# Mutating a helical minibinder against a bacterial histidine kinase, round by round

The residue that stands out in this site is an arginine on a target helix, a positive charge set among mostly greasy neighbours. The target is a heavy metal sensor signal transduction histidine kinase from Pseudomonadota, and the sequence used may be only one domain of it. The binder is a 94-residue helical minibinder.

Target sequence: MKVLPMTWQRLVNDAGQTCPRCRDTGSEVQAAVERLRQALAPLGVEPQLQTQELSEATFLAEPVVSNRILINGEPIEHWLGAQTGTSPCCEQCGDNECRTLAMDGQTYEVIPQALIVRAGLIAATRMLDSTLPS

Starting design: QQILEQILSQAISTASKVETMSTEDLEIYIIIISTMYRFLRRLARKTKDRRKRRKLRRFAKTLRRLLRRQKRELRRRRRRSSSSSSSSRRRRRR

That arginine is R35 of the target, and in the starting model the binder's D25 forms a salt bridge with it. Most of the other contacts also come from the binder's second helix. I28 lies against the target's R35, Q113 and A114, I31 against A114 and R118, and I32 against A39 and L121. Further along, F39 meets T125, L128 and L132, while R42 pairs with D129. The first helix adds I3, Q6 and I7, which rest on the target's P42 and L43.

Nothing here was measured: the structures are modelled, and each change in binding reflects how a structure prediction model scored that variant's interface.

Each round mutated the working design, meaning the best one so far. A variant replaced it only if it was predicted to bind better.

## 1. I32S/R42L

Both mutations fell on the binder's second helix. I32 sat against the target's A39 and L121. R42 made a hydrogen bond to T125 and a salt bridge with D129, though it also lay close to the like-charged R126.

The pair was predicted to be severely damaging, and the working design stayed as it was. The model no longer settled on a way for the two proteins to dock, so there are no new contacts to read. A likely reason is that serine is too small and polar to replace isoleucine's greasy bulk, while leucine cannot pair with D129. The round doesn't separate the two.

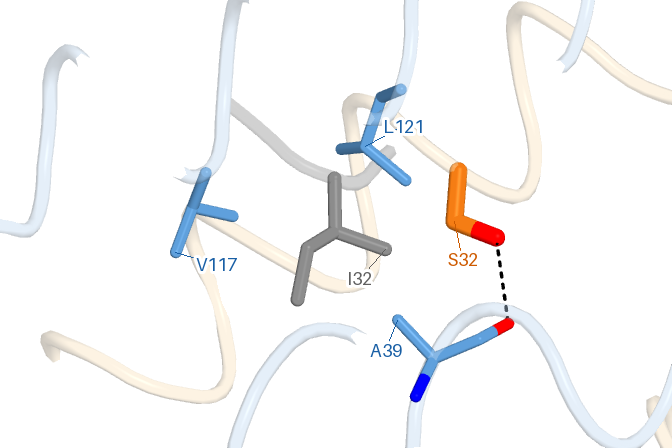
Close-up of I32S, with the old side chain in gray, the new one in orange and the target's A39, V117 and L121 in blue. These views use one predicted model apiece and draw its polar contacts as dashes; some don't hold up in repeat predictions, and the text doesn't count them.

## 2. I31M/K46H

I31 rested on the target's A114 and R118. K46, near the end of the same helix, only grazed D129 and S134.

This double mutation was predicted to be tolerated, with binding essentially unchanged, so it was not carried forward. M31 kept both of I31's contacts, and H46 settled against P133. Elsewhere, the binder's I3 and M36 let go of the target's L43 while F39 picked it up. Methionine is about as greasy as isoleucine, which probably explains why the swap at 31 disturbed so little.

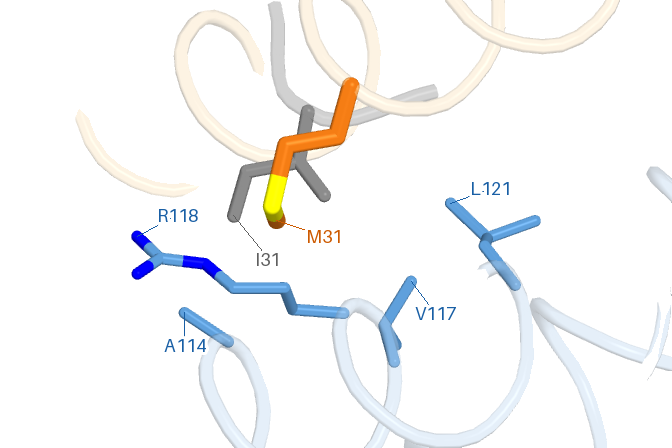
Close-up of I31M beside the target's A114, V117, R118 and L121.

## 3. Q6I/I28V/R42G

Q6, on the first helix, touched the target's P42. I28 lay against R35, Q113 and A114, and R42 held its salt bridge with D129.

The triple mutant was a far poorer predicted binder, and the working design was kept. No dependable docked arrangement came out of the model. Glycine has no side chain to reach D129, and valine is a little shorter than isoleucine, so lost contact is a plausible cause. How much each of the three mutations contributed is unknown.

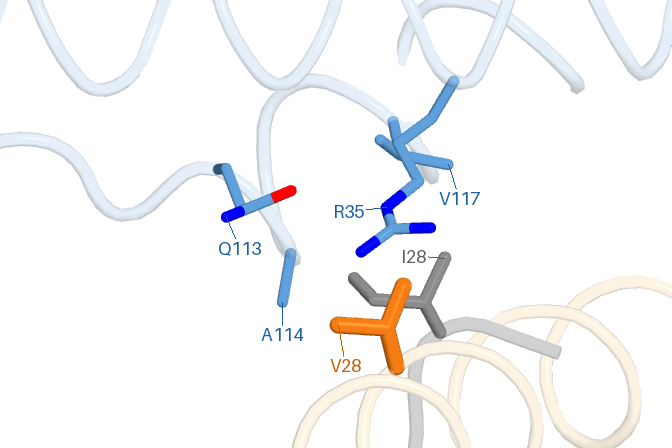
Close-up of I28V near the target's R35, Q113, A114 and V117.

## 4. I31F/F39I

One mutation put an aromatic ring on the second helix and the other took one away. I31 contacted the target's A114 and R118, and F39 contacted T125, L128 and L132.

Together they were predicted to diminish binding drastically, so neither was kept. The predicted docking fell apart, which leaves no contacts to compare. Isoleucine is smaller than phenylalanine and may have left the T125, L128 and L132 patch underfilled, but the larger residue at 31 could equally have contributed.

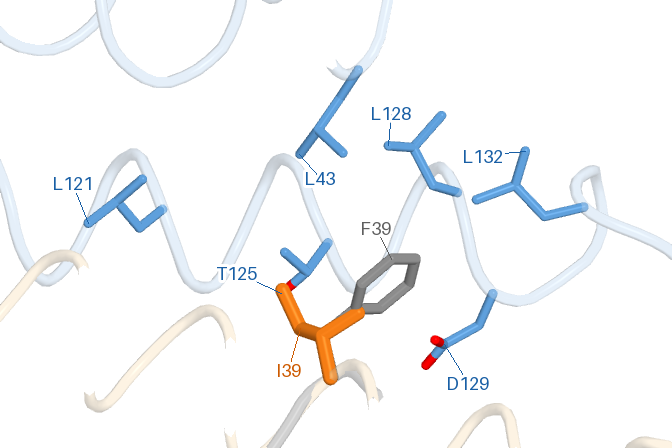
Close-up of F39I, laid onto the earlier design's pose, with the target's L43, L121, T125, L128, D129 and L132.

## 5. E24Q/I28V

E24 made a hydrogen bond to the target's Q113. One turn along, I28 touched that same glutamine as well as R35 and A114.

The variant was predicted to bind much more poorly, and the working design did not change. Once more the model found no convincing placement for the binder. Glutamine can still form hydrogen bonds, so the loss of that ability is not an obvious culprit. The slimmer valine may have mattered more, though this round cannot show it.

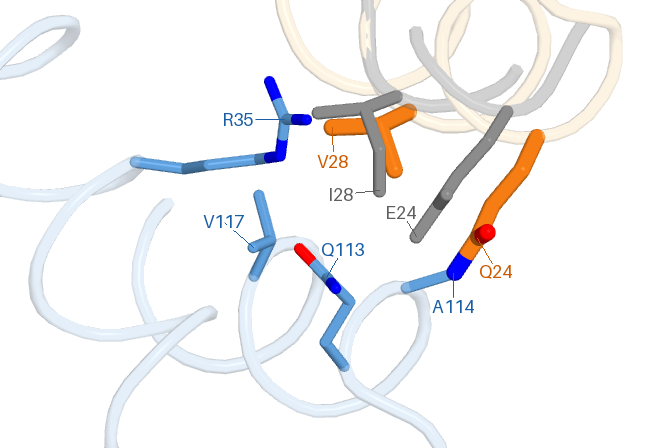
Close-up of I28V and E24Q around the target's R35, Q113, A114 and V117.

## 6. I28Q/Y29W

I28 was again the residue lying over R35, Q113 and A114. Its neighbour Y29 made only slight contact with R35.

These mutations were predicted to be heavily damaging and were dropped. The docked arrangement was lost here too. Glutamine is polar where isoleucine was greasy, which probably suits the area around A114 badly. The effect of the larger tryptophan ring can't be judged separately.

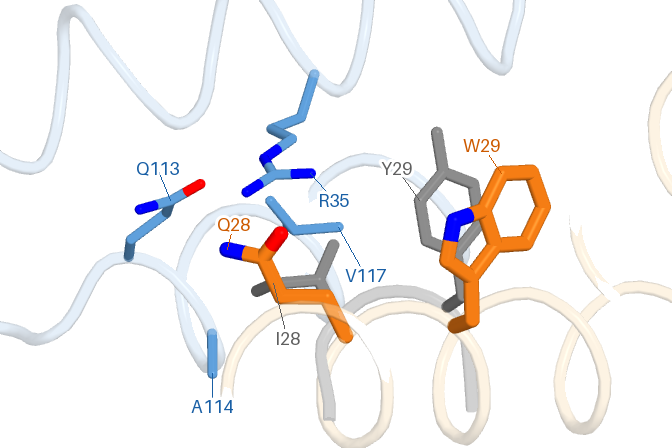
Close-up of I28Q and Y29W, laid onto the earlier design's pose, with the target's R35, Q113, A114 and V117.

## 7. I31Q/L43M

I31 covered the target's A114 and R118, while the binder's own L43 rested on the target's L132.

The result was a poorer predicted binder, though not a collapse, and the working design remained. Q31 made only light contact with R118 and L121, and M43 had no lasting contact at all. Around them, I28 gained V117, M36 moved from the target's L43 to A39, and F39 exchanged T125 for the target's L43. Weaker greasy contact at both mutated positions is the likely reason.

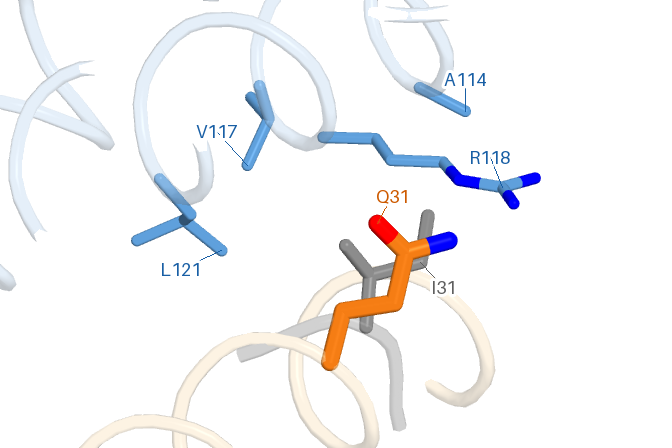
Close-up of I31Q with the target's A114, V117, R118 and L121.

## 8. K46H/R64K

K46 skimmed the target's D129 and S134. R64, on the third helix, had no steady contact with the target.

The pair was predicted to diminish binding, so the working design carried on unchanged. H46 made a slight contact with P133, K64 stayed clear of the target, and I28 gained V117. These contacts do not explain the drop.

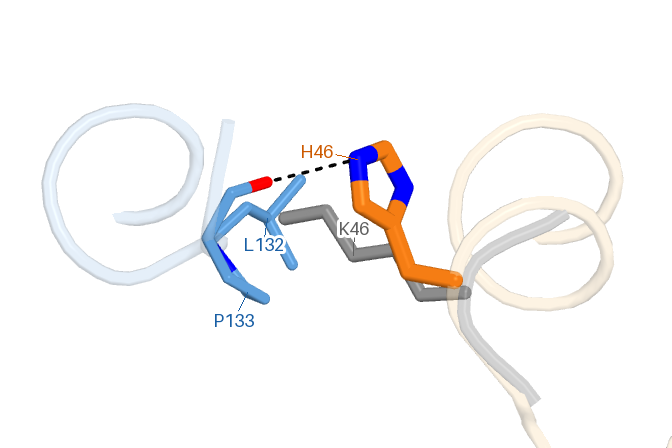
Close-up of K46H near the target's L132 and P133, with the old binder laid onto the new pose.

## 9. I31F/M36Y

I31 still rested on the target's A114 and R118, and M36 touched L43.

This combination was a better predicted binder and became the working design. The binder shifted on the target. F31 kept R118 but not A114, while Y36 used its side chain to hydrogen-bond to the backbone of A39 and also lay against A39 and L43. I28 gained V117 and F39 gained the target's L43. In exchange, I3 and I7 lost L43, and I32 lost L121. Tyrosine offers both a ring and a polar hydroxyl, which may suit this spot, but F31 arrived with it and the credit can't be divided.

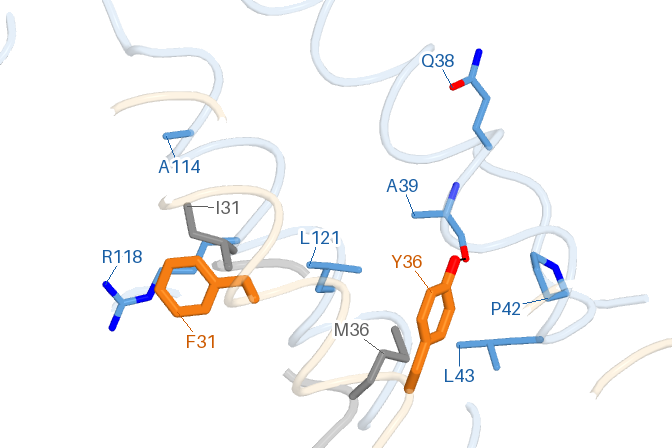
Close-up of M36Y and I31F with the target's Q38, A39, P42, L43, A114, R118 and L121.

## 10. I3M/K46H/R94Q

In the shifted pose, I3 only brushed the target's P42 and K46 only brushed L132. R94, in the binder's tail, touched nothing steadily.

The triple mutation was predicted to be advantageous, and all three changes joined the working design. M3 and Q94 behaved much like the residues they replaced. H46 now lay against P133 and made a side-chain hydrogen bond to its backbone. Histidine's flat, polar ring may explain the gain, but K46H had not helped in its two earlier combinations, and here it was not tested alone.

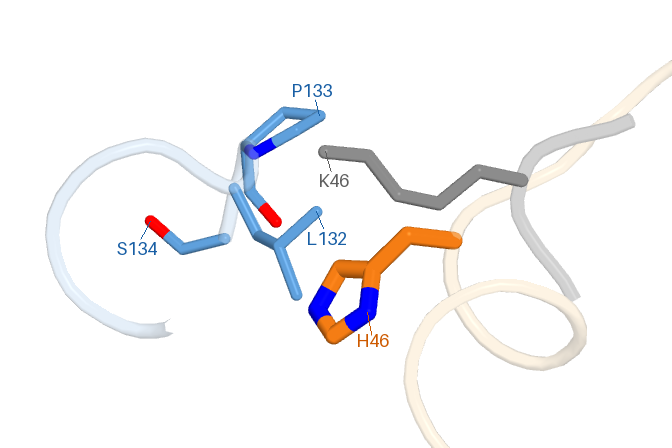
Close-up of K46H with the target's L132, P133 and S134.

## 11. I28F/F31N

By now I28 reached four target residues: R35, Q113, A114 and V117. F31 lay against R118.

The variant was a far poorer predicted binder, and the working design was retained. F28 held on to R35 alone, and N31 made only faint contact with R118 and L121. The binder's Q10 also lost its hydrogen bond to the backbone of Q38. Phenylalanine is probably too bulky to settle where isoleucine did, and asparagine is a small, polar stand-in for a ring.

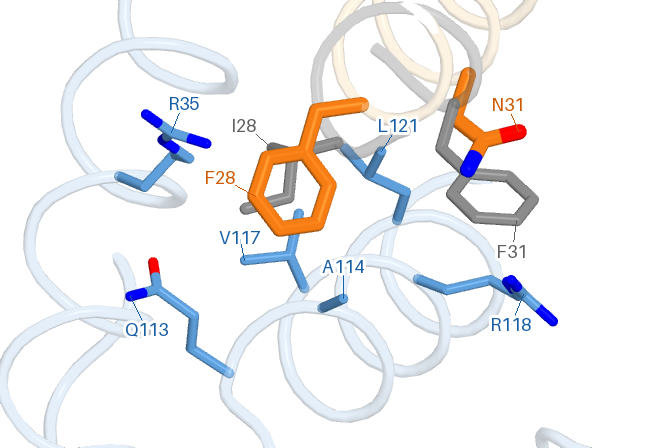
Close-up of I28F and F31N with the target's R35, Q113, A114, V117, R118 and L121.

## 12. I28F/Y36D

I28 had the same four contacts as before. Y36 supplied the hydrogen bond to A39's backbone and lay on A39 and L43.

Binding was predicted to suffer badly, and nothing was carried forward. The model gave no trustworthy pose. Aspartate is small and charged, a poor match for a surface that had met an aromatic ring, and the bulk of F28 may have added to the trouble.

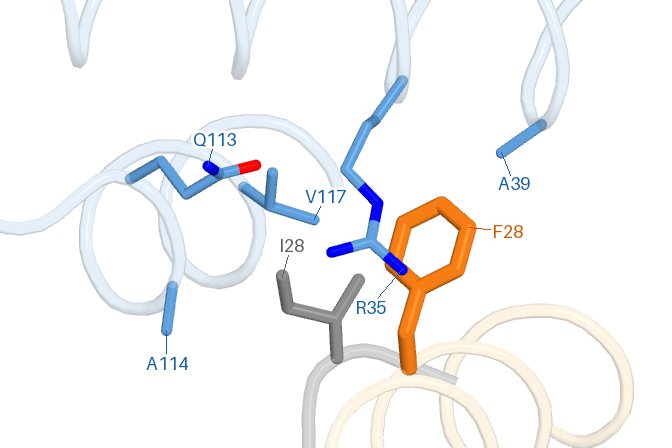
Close-up of I28F with the target's R35, A39, Q113, A114 and V117.

## 13. D25V/I28G

D25 was the binder's salt-bridge partner for the target's R35. I28 covered R35 as well, along with Q113, A114 and V117.

The double mutant was predicted to be profoundly damaging, so the working design held. Its docking could not be modelled with any assurance. Valine has no charge to offer R35 and glycine has no side chain, so the site probably lost both a charge pair and greasy cover.

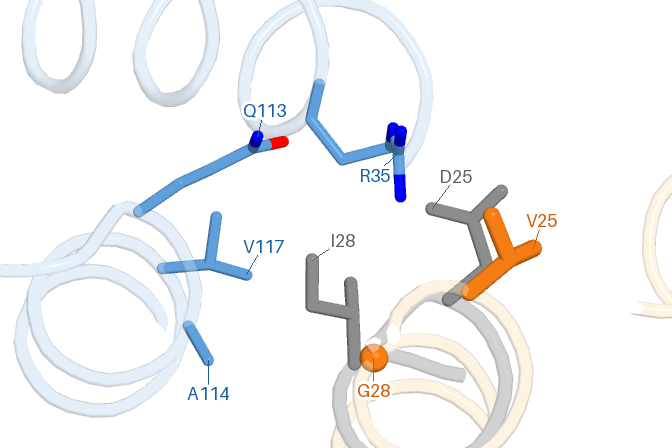
Close-up of I28G and D25V, laid onto the earlier design's pose, with the target's R35, Q113, A114 and V117.

## 14. I28V/F39I

I28 kept its four contacts in the working design, and F39 now lay against the target's L43 and L128.

This was a poorer predicted binder, and both mutations were discarded. V28 retained A114 and V117 but lost R35 and Q113. I39 retained L43 but lost L128. Nearby, T35 let go of L121, and Y36 no longer rested on A39. Both new side chains are smaller, which fits the thinner contact.

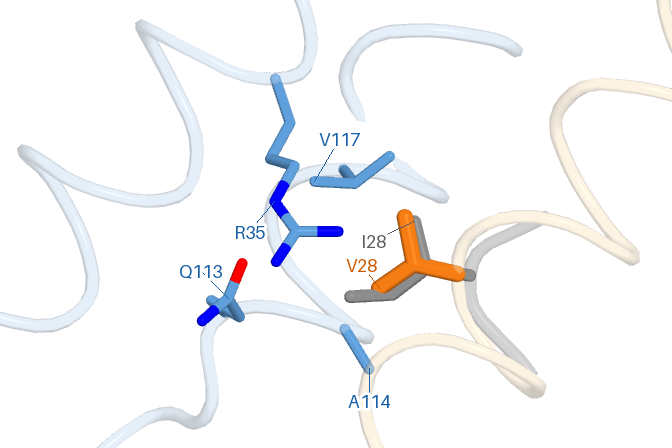
Close-up of I28V with the target's R35, Q113, A114 and V117.

## 15. F31Y/R42Q

F31 rested on the target's R118. R42 formed its salt bridge with D129 and also touched L132.

The pair was predicted to be neutral, and the working design stayed in place. Y31 remained against R118 and added a hydrogen bond to it, while Q42 had only glancing contact with D129 and L132. The new hydrogen bond may have offset the lost charge pair.

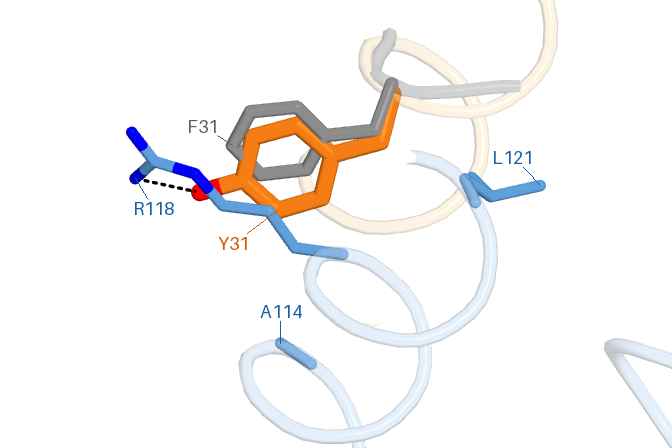
Close-up of F31Y with the target's A114, R118 and L121.

## 16. F31E/Y36L

F31 lay on R118, and Y36 held A39 and L43, including the hydrogen bond to A39's backbone.

The change was predicted to diminish binding and went no further. E31 formed a salt bridge with R118, and I7 gained P42. L36 still touched L43 but lost A39 altogether. Leucine's side chain cannot form a hydrogen bond, and the new charge pair apparently did not make up for that.

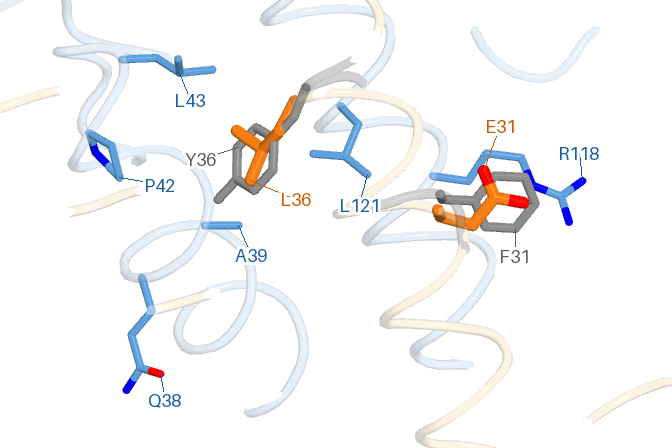
Close-up of Y36L and F31E with the target's Q38, A39, P42, L43, R118 and L121.

## 17. F31M/F39R

F31 touched the target's R118 only, and F39 touched L43 and L128.

Here the model predicted a boost in binding, and both mutations entered the working design. M31 reached A114 as well as R118. R39 kept L128, gave up L43 and formed a salt bridge with D129. I28 lost V117 and T35 lost L121. Arginine's positive charge suits the acidic D129, a likely part of the gain, though M31 may share it.

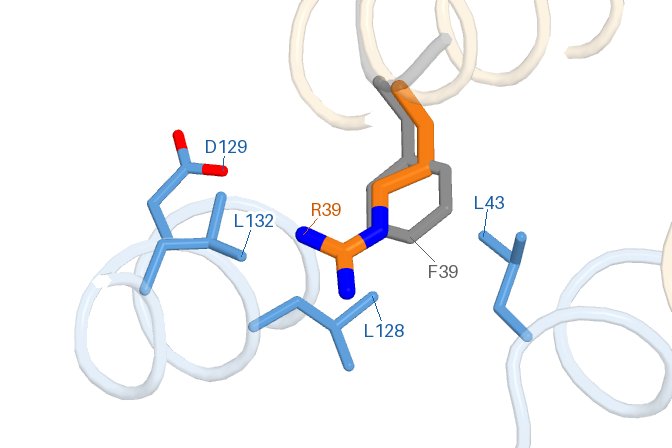
Close-up of F39R with the target's L43, L128, D129 and L132.

## The final design

The design from this last round was the best overall. It is predicted to bind far better than the starting one and differs from it by I3M, I31M, M36Y, F39R, K46H and R94Q.

Final design: QQMLEQILSQAISTASKVETMSTEDLEIYIMIISTYYRRLRRLARHTKDRRKRRKLRRFAKTLRRLLRRQKRELRRRRRRSSSSSSSSRRRRRQ

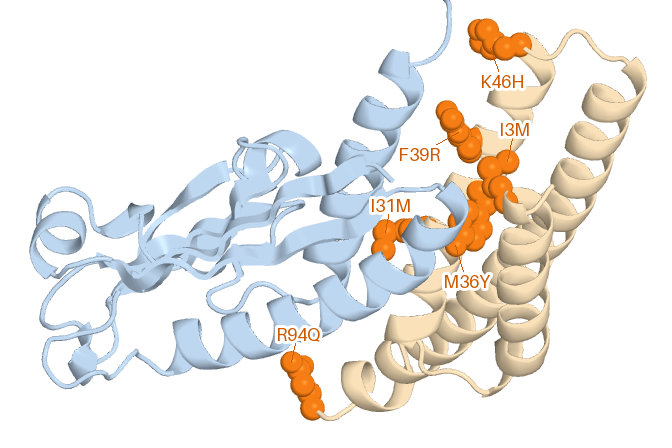
The whole final complex, with the target in pale blue, the binder in pale orange and the side chains that differ from the start as orange spheres.

## What this target wants from a binder

The predictions favor a second helix that presents a greasy face with charged residues at chosen points. Position 28 looks the least forgiving. Isoleucine covers R35, Q113 and A114 there, and every variant with valine, phenylalanine, glutamine or glycine was predicted to be poorer, although each carried another mutation too. Keeping isoleucine at 32, against A39, also looks prudent, on the evidence of a single paired test.

Position 31 is more flexible. Methionine, phenylalanine and tyrosine all appeared in variants that held level or improved, whereas glutamine, asparagine and glutamate appeared only in poorer ones. A sizeable side chain that can lie along R118 seems the safer choice. At 36, tyrosine is favored for joining ring contact to a hydrogen bond with A39's backbone, and leucine and aspartate both came with losses.

Charge matters at the two ends of the site. An acidic residue at 25 faces R35, and its one replacement, by valine, came in a variant that failed badly. Near D129, arginine at 39 is favored, while isoleucine there came with losses twice. Arginine at 42 also pairs with D129, but glutamine was tolerated in one combination, so that charge may not be essential. Histidine at 46 can hydrogen-bond to P133's backbone, though its benefit depended on the rest of the design. Above all, the predictions advise against trimming or overfilling position 28, and against small or acidic side chains at 36.